# Designing a minibinder against a pyridoxamine 5'-phosphate oxidase N-terminal domain protein

A proline in an exposed β-strand marks this site on the target, a pyridoxamine 5'-phosphate oxidase N-terminal domain-containing protein from leotiomyceta. The starting design, an 81-residue minibinder, was modelled lying against that strand.

Target sequence: MPHFYTAFPPHLQQWALEQPIFFTASAPLTGAHVNVSPKGRPSSTLAIFDDRHAGYLDLTGSGAETIAHIYDNGRVTVMFCSFESKPRILRLFCHGRVVEADQPGFEDTLARMGKANITGARAVVLLDIWKVS

Starting binder: SNSPLFQMFQALGITEKDIEAMLAQNEREYERHKGSDPDAIIGMKYVSSSGLVTFTFELDRETTAYFIKPLKKALREVRNQ

Folding the sequences together gives this model.
Amino acid sequence: MPHFYTAFPPHLQQWALEQPIFFTASAPLTGAHVNVSPKGRPSSTLAIFDDRHAGYLDLTGSGAETIAHIYDNGRVTVMFCSFESKPRILRLFCHGRVVEADQPGFEDTLARMGKANITGARAVVLLDIWKVS
Amino acid sequence: SNSPLFQMFQALGITEKDIEAMLAQNEREYERHKGSDPDAIIGMKYVSSSGLVTFTFELDRETTAYFIKPLKKALREVRNQ
Repeated sequence: MPHFYTAFPPHLQQWALEQPIFFTASAPLTGAHVNVSPKGRPSSTLAIFDDRHAGYLDLTGSGAETIAHIYDNGRVTVMFCSFESKPRILRLFCHGRVVEADQPGFEDTLARMGKANITGARAVVLLDIWKVS
Repeated sequence: SNSPLFQMFQALGITEKDIEAMLAQNEREYERHKGSDPDAIIGMKYVSSSGLVTFTFELDRETTAYFIKPLKKALREVRNQ
């Protein structure tokens, strides 16, 4: 039987969207290099579709290395942490997929995220969440 | 500091020079955008001195402070050891 991972529960979904920033981490399949991307305002740049699916916007093209790593091996981790007195770390271990602004389905993807009125996004990174910790 | 962000810096081997360089680059980027939309999102890239860690940022001025504060604190702690 395949292993099932913990779903992303609604109270943590709400807490994650309330954080001022979040982080993505990715790496090439081989080698020692790691990319870490601090990103602002998940409430405006991240959408959670259900307890296993989410997406975020790449607005400035600064996510090019993350996107290259996703094309290479699909691995991306998303982290949230508290900036208040109550400590918390939340990590979403994901398989990523990319819809670039010049690709078919980009506008439909923005609409699904509730971001159809956002201009200037260069890509959407779609996330299939397989572990929450 | 016990903040998750500070612990991440330590685990990644981020040096005092890296912290100074990140702070200096952040200052230059925001000075370049002085007088523009304060809500503008600024992309920035920093490669650690080891060459093993790349930071790619996509933050506005307010959200940058959440990243910058732990860096400044870490620098003070390193200088005072």

Every structure and effect on binding described here was a computational prediction, and none was measured.

The binder's second strand paired with the backbone of target Val34, Val36, Pro38 and Gly40. Its first and third helices covered hydrophobic target residues including Ile21, Phe23 and Phe83, while its acidic side chains met target Lys39 and Arg41. Each variant was built from the current lead, initially the starting design, and compared with it. All replacements were in the binder.

## 1. G43A+F57L+E58M

Carrying G43A+F57L+E58M, the binder formed a weaker predicted interaction than the starting design. In the first strand, neither glycine nor alanine at position 43 touched the target steadily. In the second, Leu57 kept the phenylalanine's contact with target Pro38.

Binder Glu58 had formed a salt bridge with target Lys39 and hydrogen bonds to target Pro38, Gly40, Leu59 and Thr60. Methionine merely rested against target Thr60 and Ser62. This was the most visible loss, though the variant could not separate the replacements.

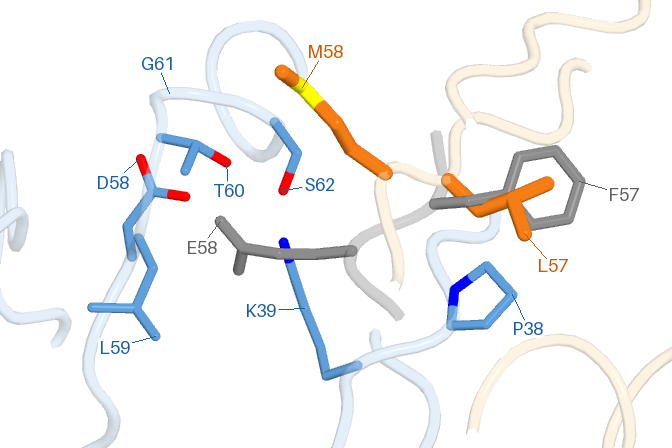
E58M and F57L near target Pro38, Lys39, Thr60 and Ser62, with old side chains in gray, new ones in orange and target residues in blue. Here and below, any dashes link polar atoms that lie close in one sampled model; only those that persist from model to model count as bonds in the text.

## 2. E58M

E58M alone seemed to diminish predicted affinity. Methionine touched only target Ser62, and the glutamate's polar network disappeared, backbone bonds included. Binder Asp60 also lost its salt bridge with target Arg41. This pocket probably suited a hydrogen-bonding carboxylate better than a nonpolar chain, despite the like charge of target Asp58 nearby.

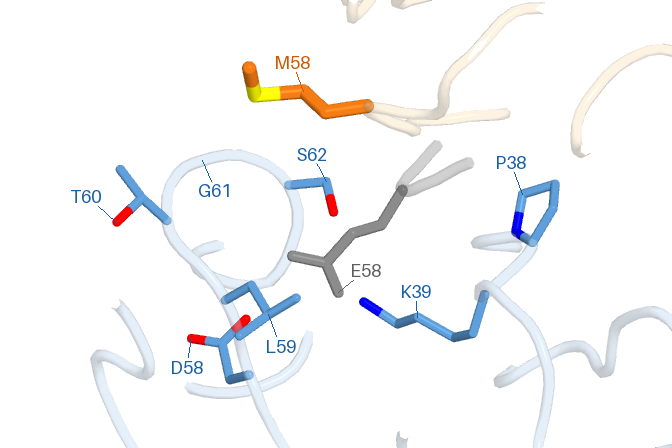
E58M beside target Lys39, Asp58, Thr60 and Ser62.

## 3. F55M

With F55M on the binder, predicted binding was about level with the current lead. In the second strand, Phe55 had lain against target Val36, and the flexible methionine reached both Val36 and Pro38. An aromatic ring appeared unnecessary, but the wider reach brought no clear gain, and the starting design remained the lead.

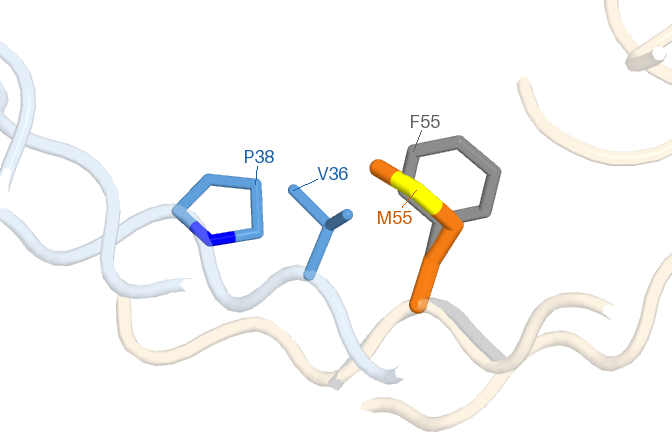
F55M beside target Val36 and Pro38.

## 4. K45R+F55L+T63Y

The K45R+F55L+T63Y variant was predicted to bind far less strongly. Binder Arg45 preserved the lysine's salt bridge with target Glu65, and Leu55 still touched target Val36. In the third helix, Thr63 had nestled against target Ile21, Gly40 and Arg41, whereas tyrosine found no stable contact. The ring may have been too large for that space, although T63Y was not tested alone.

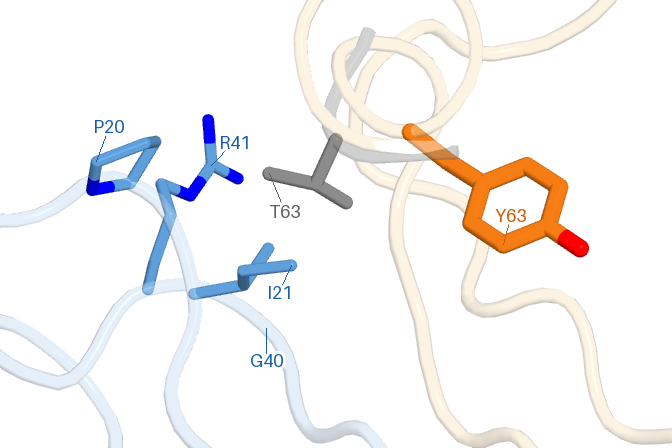
T63Y near target Pro20, Ile21, Gly40 and Arg41.

## 5. L59H

It would seem that L59H left predicted affinity much lower. At the end of the second strand, binder Leu59 had fitted against target Ile21, Pro38 and Lys39. Histidine held none of these contacts, and binder Thr63 also came away from Ile21. A flat, polar ring was probably a poor substitute for leucine on this largely hydrophobic surface.

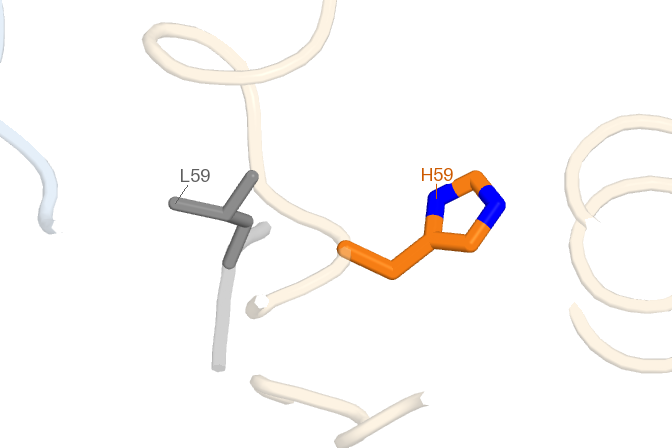
L59H, with the old binder laid onto the new pose and no target residue close enough to be drawn.

## 6. T54Q+T56Y+L59Q

Predicted binding after T54Q+T56Y+L59Q deteriorated sharply, and the binder could no longer be placed reliably. Binder Thr54 had paired with the backbone of target Val34 and Val36, while Thr56 had hydrogen-bonded to target Asn35, Val36 and Ser37. Both threonines, which favor strands, gave way to larger residues, and the hydrophobic leucine at position 59 became polar. Any of these changes could have contributed.

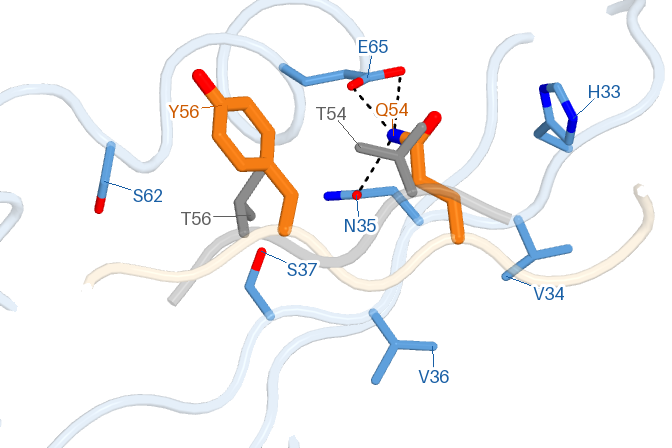
T56Y and T54Q along target His33 to Ser37, with Ser62 and Glu65 also drawn.

## 7. L59K

Carrying L59K, the binder formed a far weaker predicted interaction than the current lead, and no dependable arrangement of the complex emerged. Lysine would have put a positive charge against target Ile21 and Pro38, close to target Lys39. Together with the histidine result, this suggested that binder position 59 needed a nonpolar side chain.

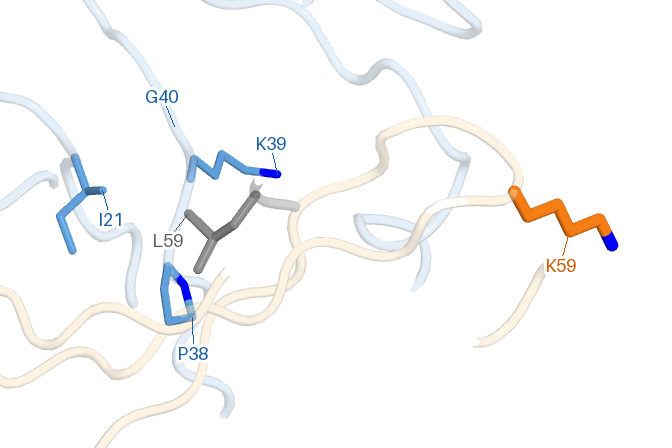
L59K, with the variant laid onto the earlier design's pose beside target Ile21, Pro38, Lys39 and Gly40.

## 8. F57V

F57V seemed to leave predicted affinity intact. Valine still met target Pro38, so a small hydrophobic residue apparently sufficed at this strand position. Binder Glu58 gained contacts with target Ser62 while losing its backbone bond to Pro38 and its salt bridge with Lys39. That salt bridge alone therefore seemed unlikely to explain the cost of E58M. The lead was unchanged.

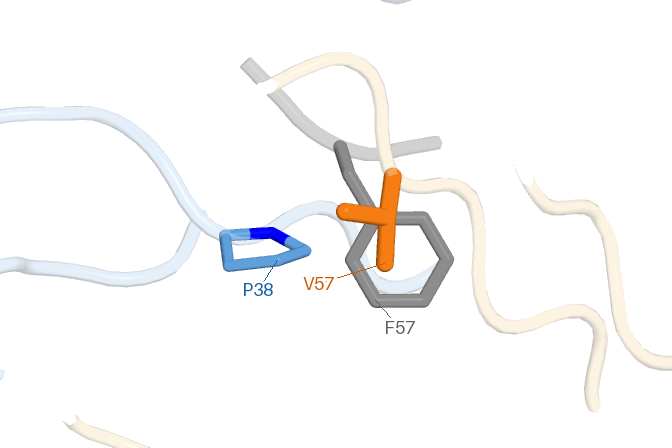
F57V beside target Pro38.

## 9. T56N+T63S+F67Y

With T56N+T63S+F67Y on the binder, predicted binding rose above the current lead. Asn56 kept bonds to target Asn35, Val36 and Ser37, and its longer polar side chain also reached target Glu65 and Ser62. Ser63 traded the threonine's packing for a hydrogen bond to the backbone of target Pro20. Also in the third helix, Tyr67 only grazed target Ile21, where phenylalanine had covered Phe23 and Pro38.

Elsewhere, binder Asp39 gained a salt bridge with target Arg41, and binder Lys45 lost its bridge with target Glu65. The new polar contacts may have outweighed the losses, but no replacement was isolated. All three were carried forward.

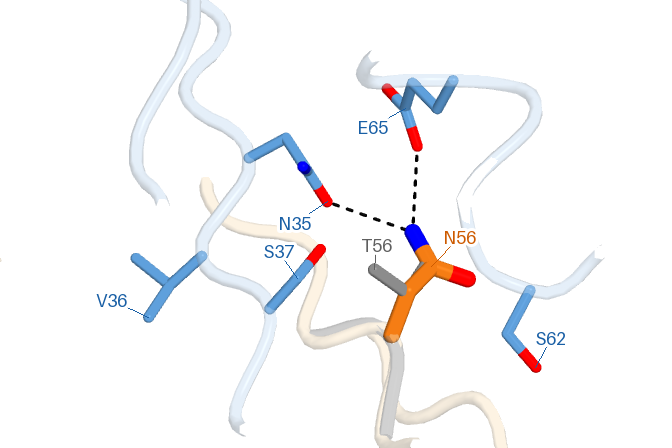
T56N among target Asn35, Val36, Ser37, Ser62 and Glu65.

## 10. P70L

The P70L variant was predicted to bind more strongly, and it became the current lead. Both proline and leucine touched target Phe83 from the third helix. Leucine offers a larger hydrophobic surface and restores the backbone NH that proline lacks, so it may have improved both the fit and the helix. In the first helix, binder Pro4 gained contact with target Cys81 and Phe83, and Met8 shifted from target Met79 to Phe23. Hydrogen bonds to the backbone of target Pro20 and Phe83 were lost.

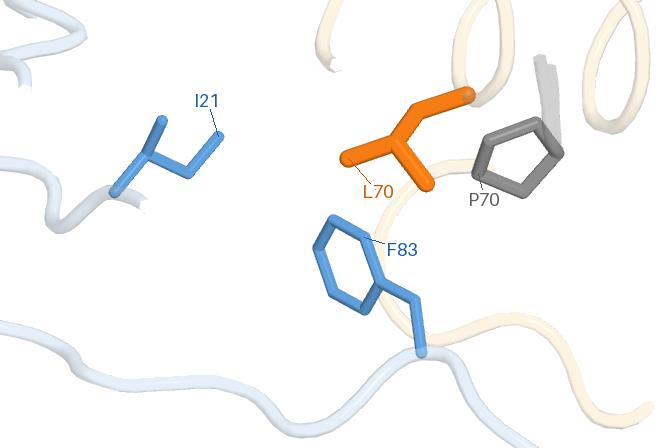
P70L near target Ile21 and Phe83.

## 11. M8Y+I41F+E58D

It would seem that M8Y+I41F+E58D left predicted affinity where it was. Binder Tyr8 kept the methionine's contact with target Val36 but lost Phe23. In a binder loop, Phe41 spread over target Gly40, Arg41, Thr45 and Leu59, where isoleucine had touched Leu59 and Thr60. Binder Asp58 retained the backbone pairing, the salt bridge with target Lys39 and a hydrogen bond to Thr60. Gains and losses may have cancelled, and the variant was not kept.

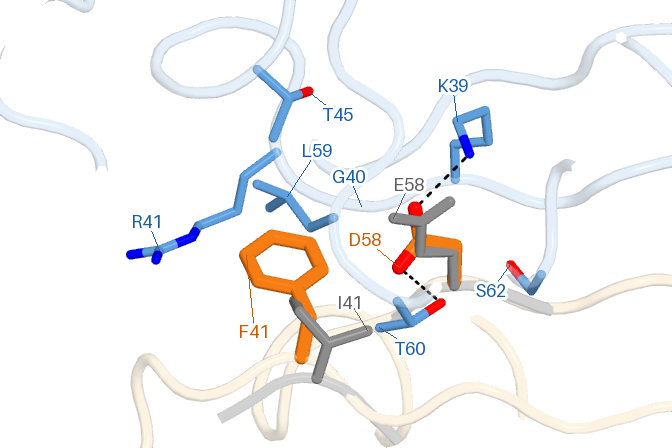
E58D and I41F near target Lys39, Gly40, Arg41, Thr45, Leu59 and Thr60.

## 12. P4I+F55M+E58D

Predicted binding after P4I+F55M+E58D improved. Binder Ile4 covered the same target residues as proline: Cys81, Phe83, Pro87 and Ile89. Met55 added target Pro38 to its contact with Val36. Binder Asp58 kept the backbone pairing and the salt bridge with target Lys39, and hydrogen-bonded to target Thr60 and Ser62. Binder Leu12 also reached target Val36, while Asn56 lost its bonds to Val36 and Glu65.

F55M and E58D had each appeared in a neutral variant, which made P4I a tempting explanation, but the backgrounds differed and it was never tested alone. All three entered the lead.

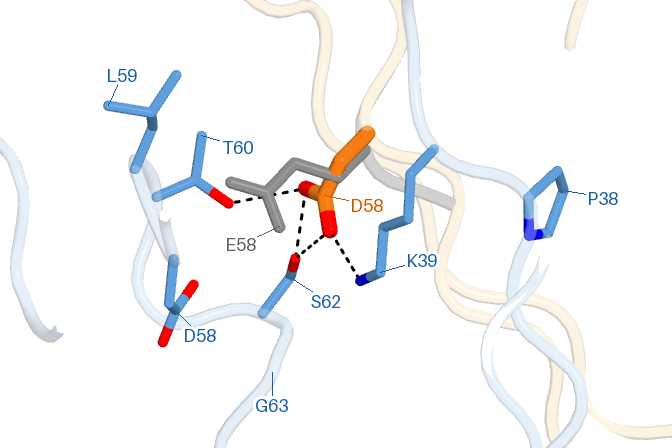
E58D among target Pro38, Lys39, Asp58, Thr60 and Ser62.

## 13. M55L

Carrying M55L, the binder formed a weaker predicted interaction than the current lead. Methionine had spanned target Val36 and Pro38, but leucine only brushed Val36. Binder Leu5 also lost target Phe23, and Leu52 lost target Ala32. Since phenylalanine and methionine had performed similarly here, the shorter, branched leucine may have lacked the reach to fill this space. Met55 stayed.

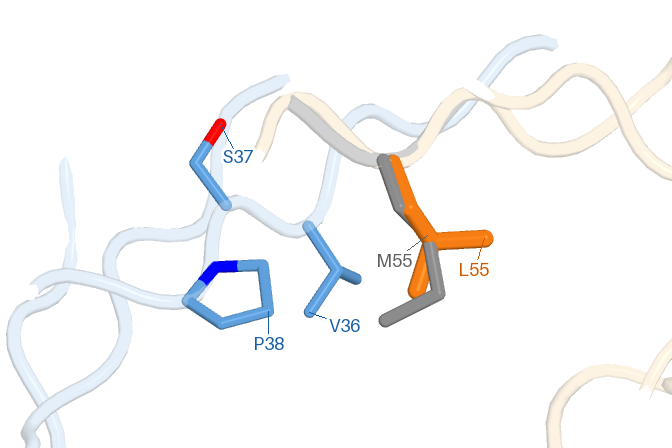
M55L beside target Val36, Ser37 and Pro38.

## 14. L52V

L52V seemed to leave predicted affinity intact. In the loop before the second strand, valine kept the leucine's contact with target Ala32 and its backbone bond to Val34, though not the bond to His33. Binder Glu62 lost its salt bridge with target Arg41 at no evident cost. Side-chain size appeared to matter little at this end of the pairing, and the lead kept Leu52.

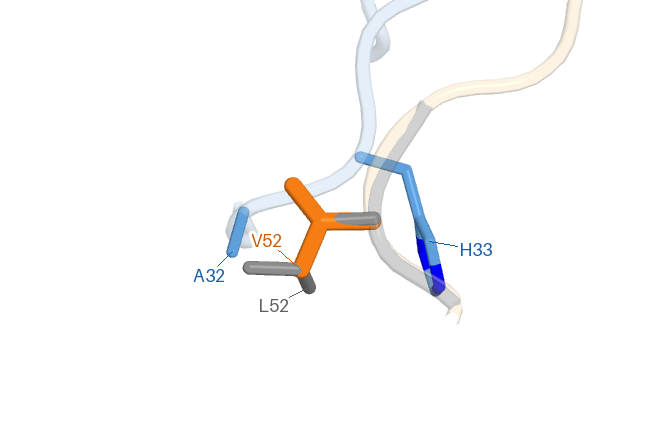
L52V beside target Ala32 and His33.

## 15. L5M+F57L+E62I

With L5M+F57L+E62I on the binder, predicted binding was comparable to the current lead. In the first helix, Met5 kept target Phe23 and added Phe83, while Leu57 still met target Pro38. In the third helix, Ile62 gave up the glutamate's salt bridge and made only faint contact with target Arg41. That bridge again looked dispensable, perhaps because binder Asp39 and Asp60 also served this arginine. The variant was not adopted.

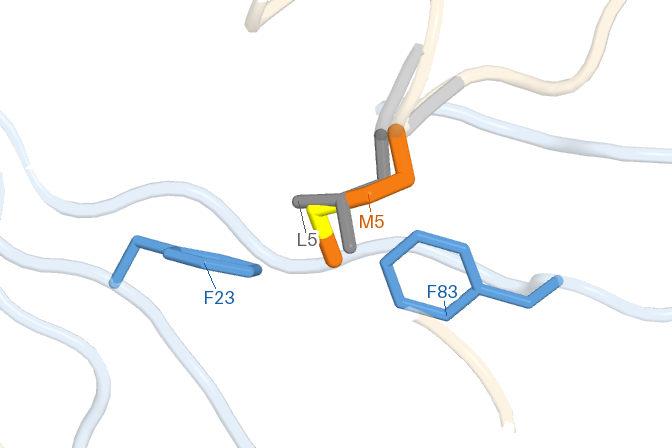
L5M beside target Phe23 and Phe83.

## 16. N56K+F57W+D60Y

The N56K+F57W+D60Y variant was predicted to bind much less strongly, and its position on the target was too uncertain to interpret. Lysine displaced the asparagine that had bonded to target Asn35, Ser37 and Ser62. Tryptophan added bulk where phenylalanine had met target Pro38, and tyrosine removed the loop aspartate paired with target Arg41. Crowding and lost polar contacts were both plausible causes, but could not be told apart.

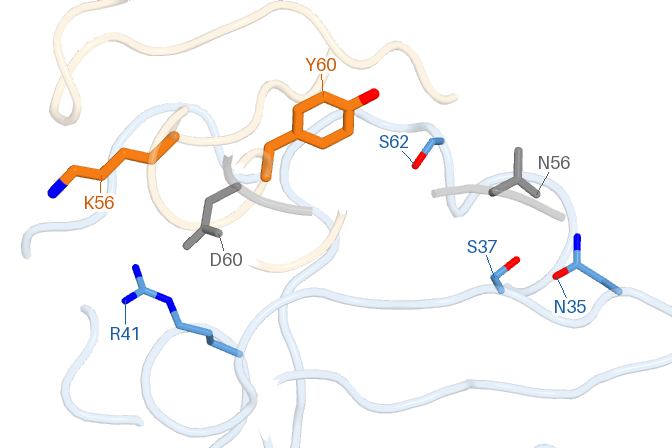
N56K and D60Y, with the variant laid onto the earlier design's pose near target Asn35, Ser37, Arg41 and Ser62.

## 17. L5H+L52V+V53I

It would seem that L5H+L52V+V53I left predicted affinity about where it was. Binder His5 touched target Phe83 instead of Phe23. Val52 kept only its backbone bond to target Val34, while Ile53, in the second strand, pressed against Val34 more firmly than valine had. These positions appeared tolerant, at least in combination, and the lead did not change.

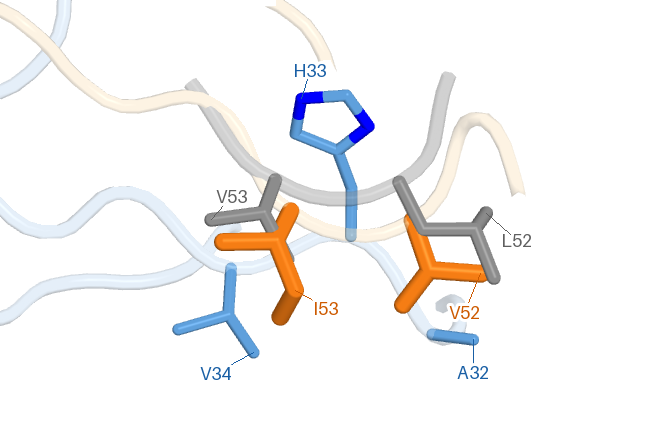
L52V and V53I beside target Ala32, His33 and Val34.

## The final design and what the target wants

The best design was variant 12, which carried P4I+F55M+T56N+E58D+T63S+F67Y+P70L. It was predicted to bind far more strongly than the starting design, with a confidently modelled interface.

Final binder: SNSILFQMFQALGITEKDIEAMLAQNEREYERHKGSDPDAIIGMKYVSSSGLVTMNFDLDRESTAYYIKLLKKALREVRNQ

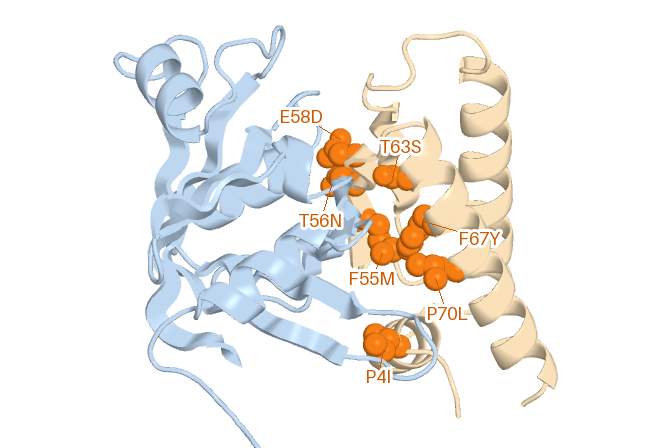
The whole final complex, with the target in pale blue, the binder in pale orange and side chains that differ from the start as orange spheres.

The predictions favored a binder strand paired along target Val34 to Gly40, with hydrophobic side chains gathered around Val36 and Pro38. Binder Leu59 was the most sensitive residue tested alone. Position 55 suited methionine or phenylalanine, whereas position 57 accepted a residue as small as valine. Between them, the lead had asparagine at 56 to bond with target Asn35 and Ser62. Position 58 favored aspartate or glutamate, facing target Lys39, Thr60 and Ser62.

On the flanking helices, the predictions favored leucine over proline at binder position 70, against target Phe83. Binder Ile4, a small residue at 63 and Tyr67 belonged to improved combinations, though their individual contributions remained unknown. Acidic residues surrounded target Arg41 in the lead, but binder Glu62 appeared replaceable, as did positions 5, 52 and 53.

The clearest things to avoid in the binder were polar or charged residues at 59, methionine at 58 and leucine at 55. Bulky residues at 54, 56, 60 and 63, and tryptophan at 57, were also suspect, although they appeared only in combinations predicted to bind poorly.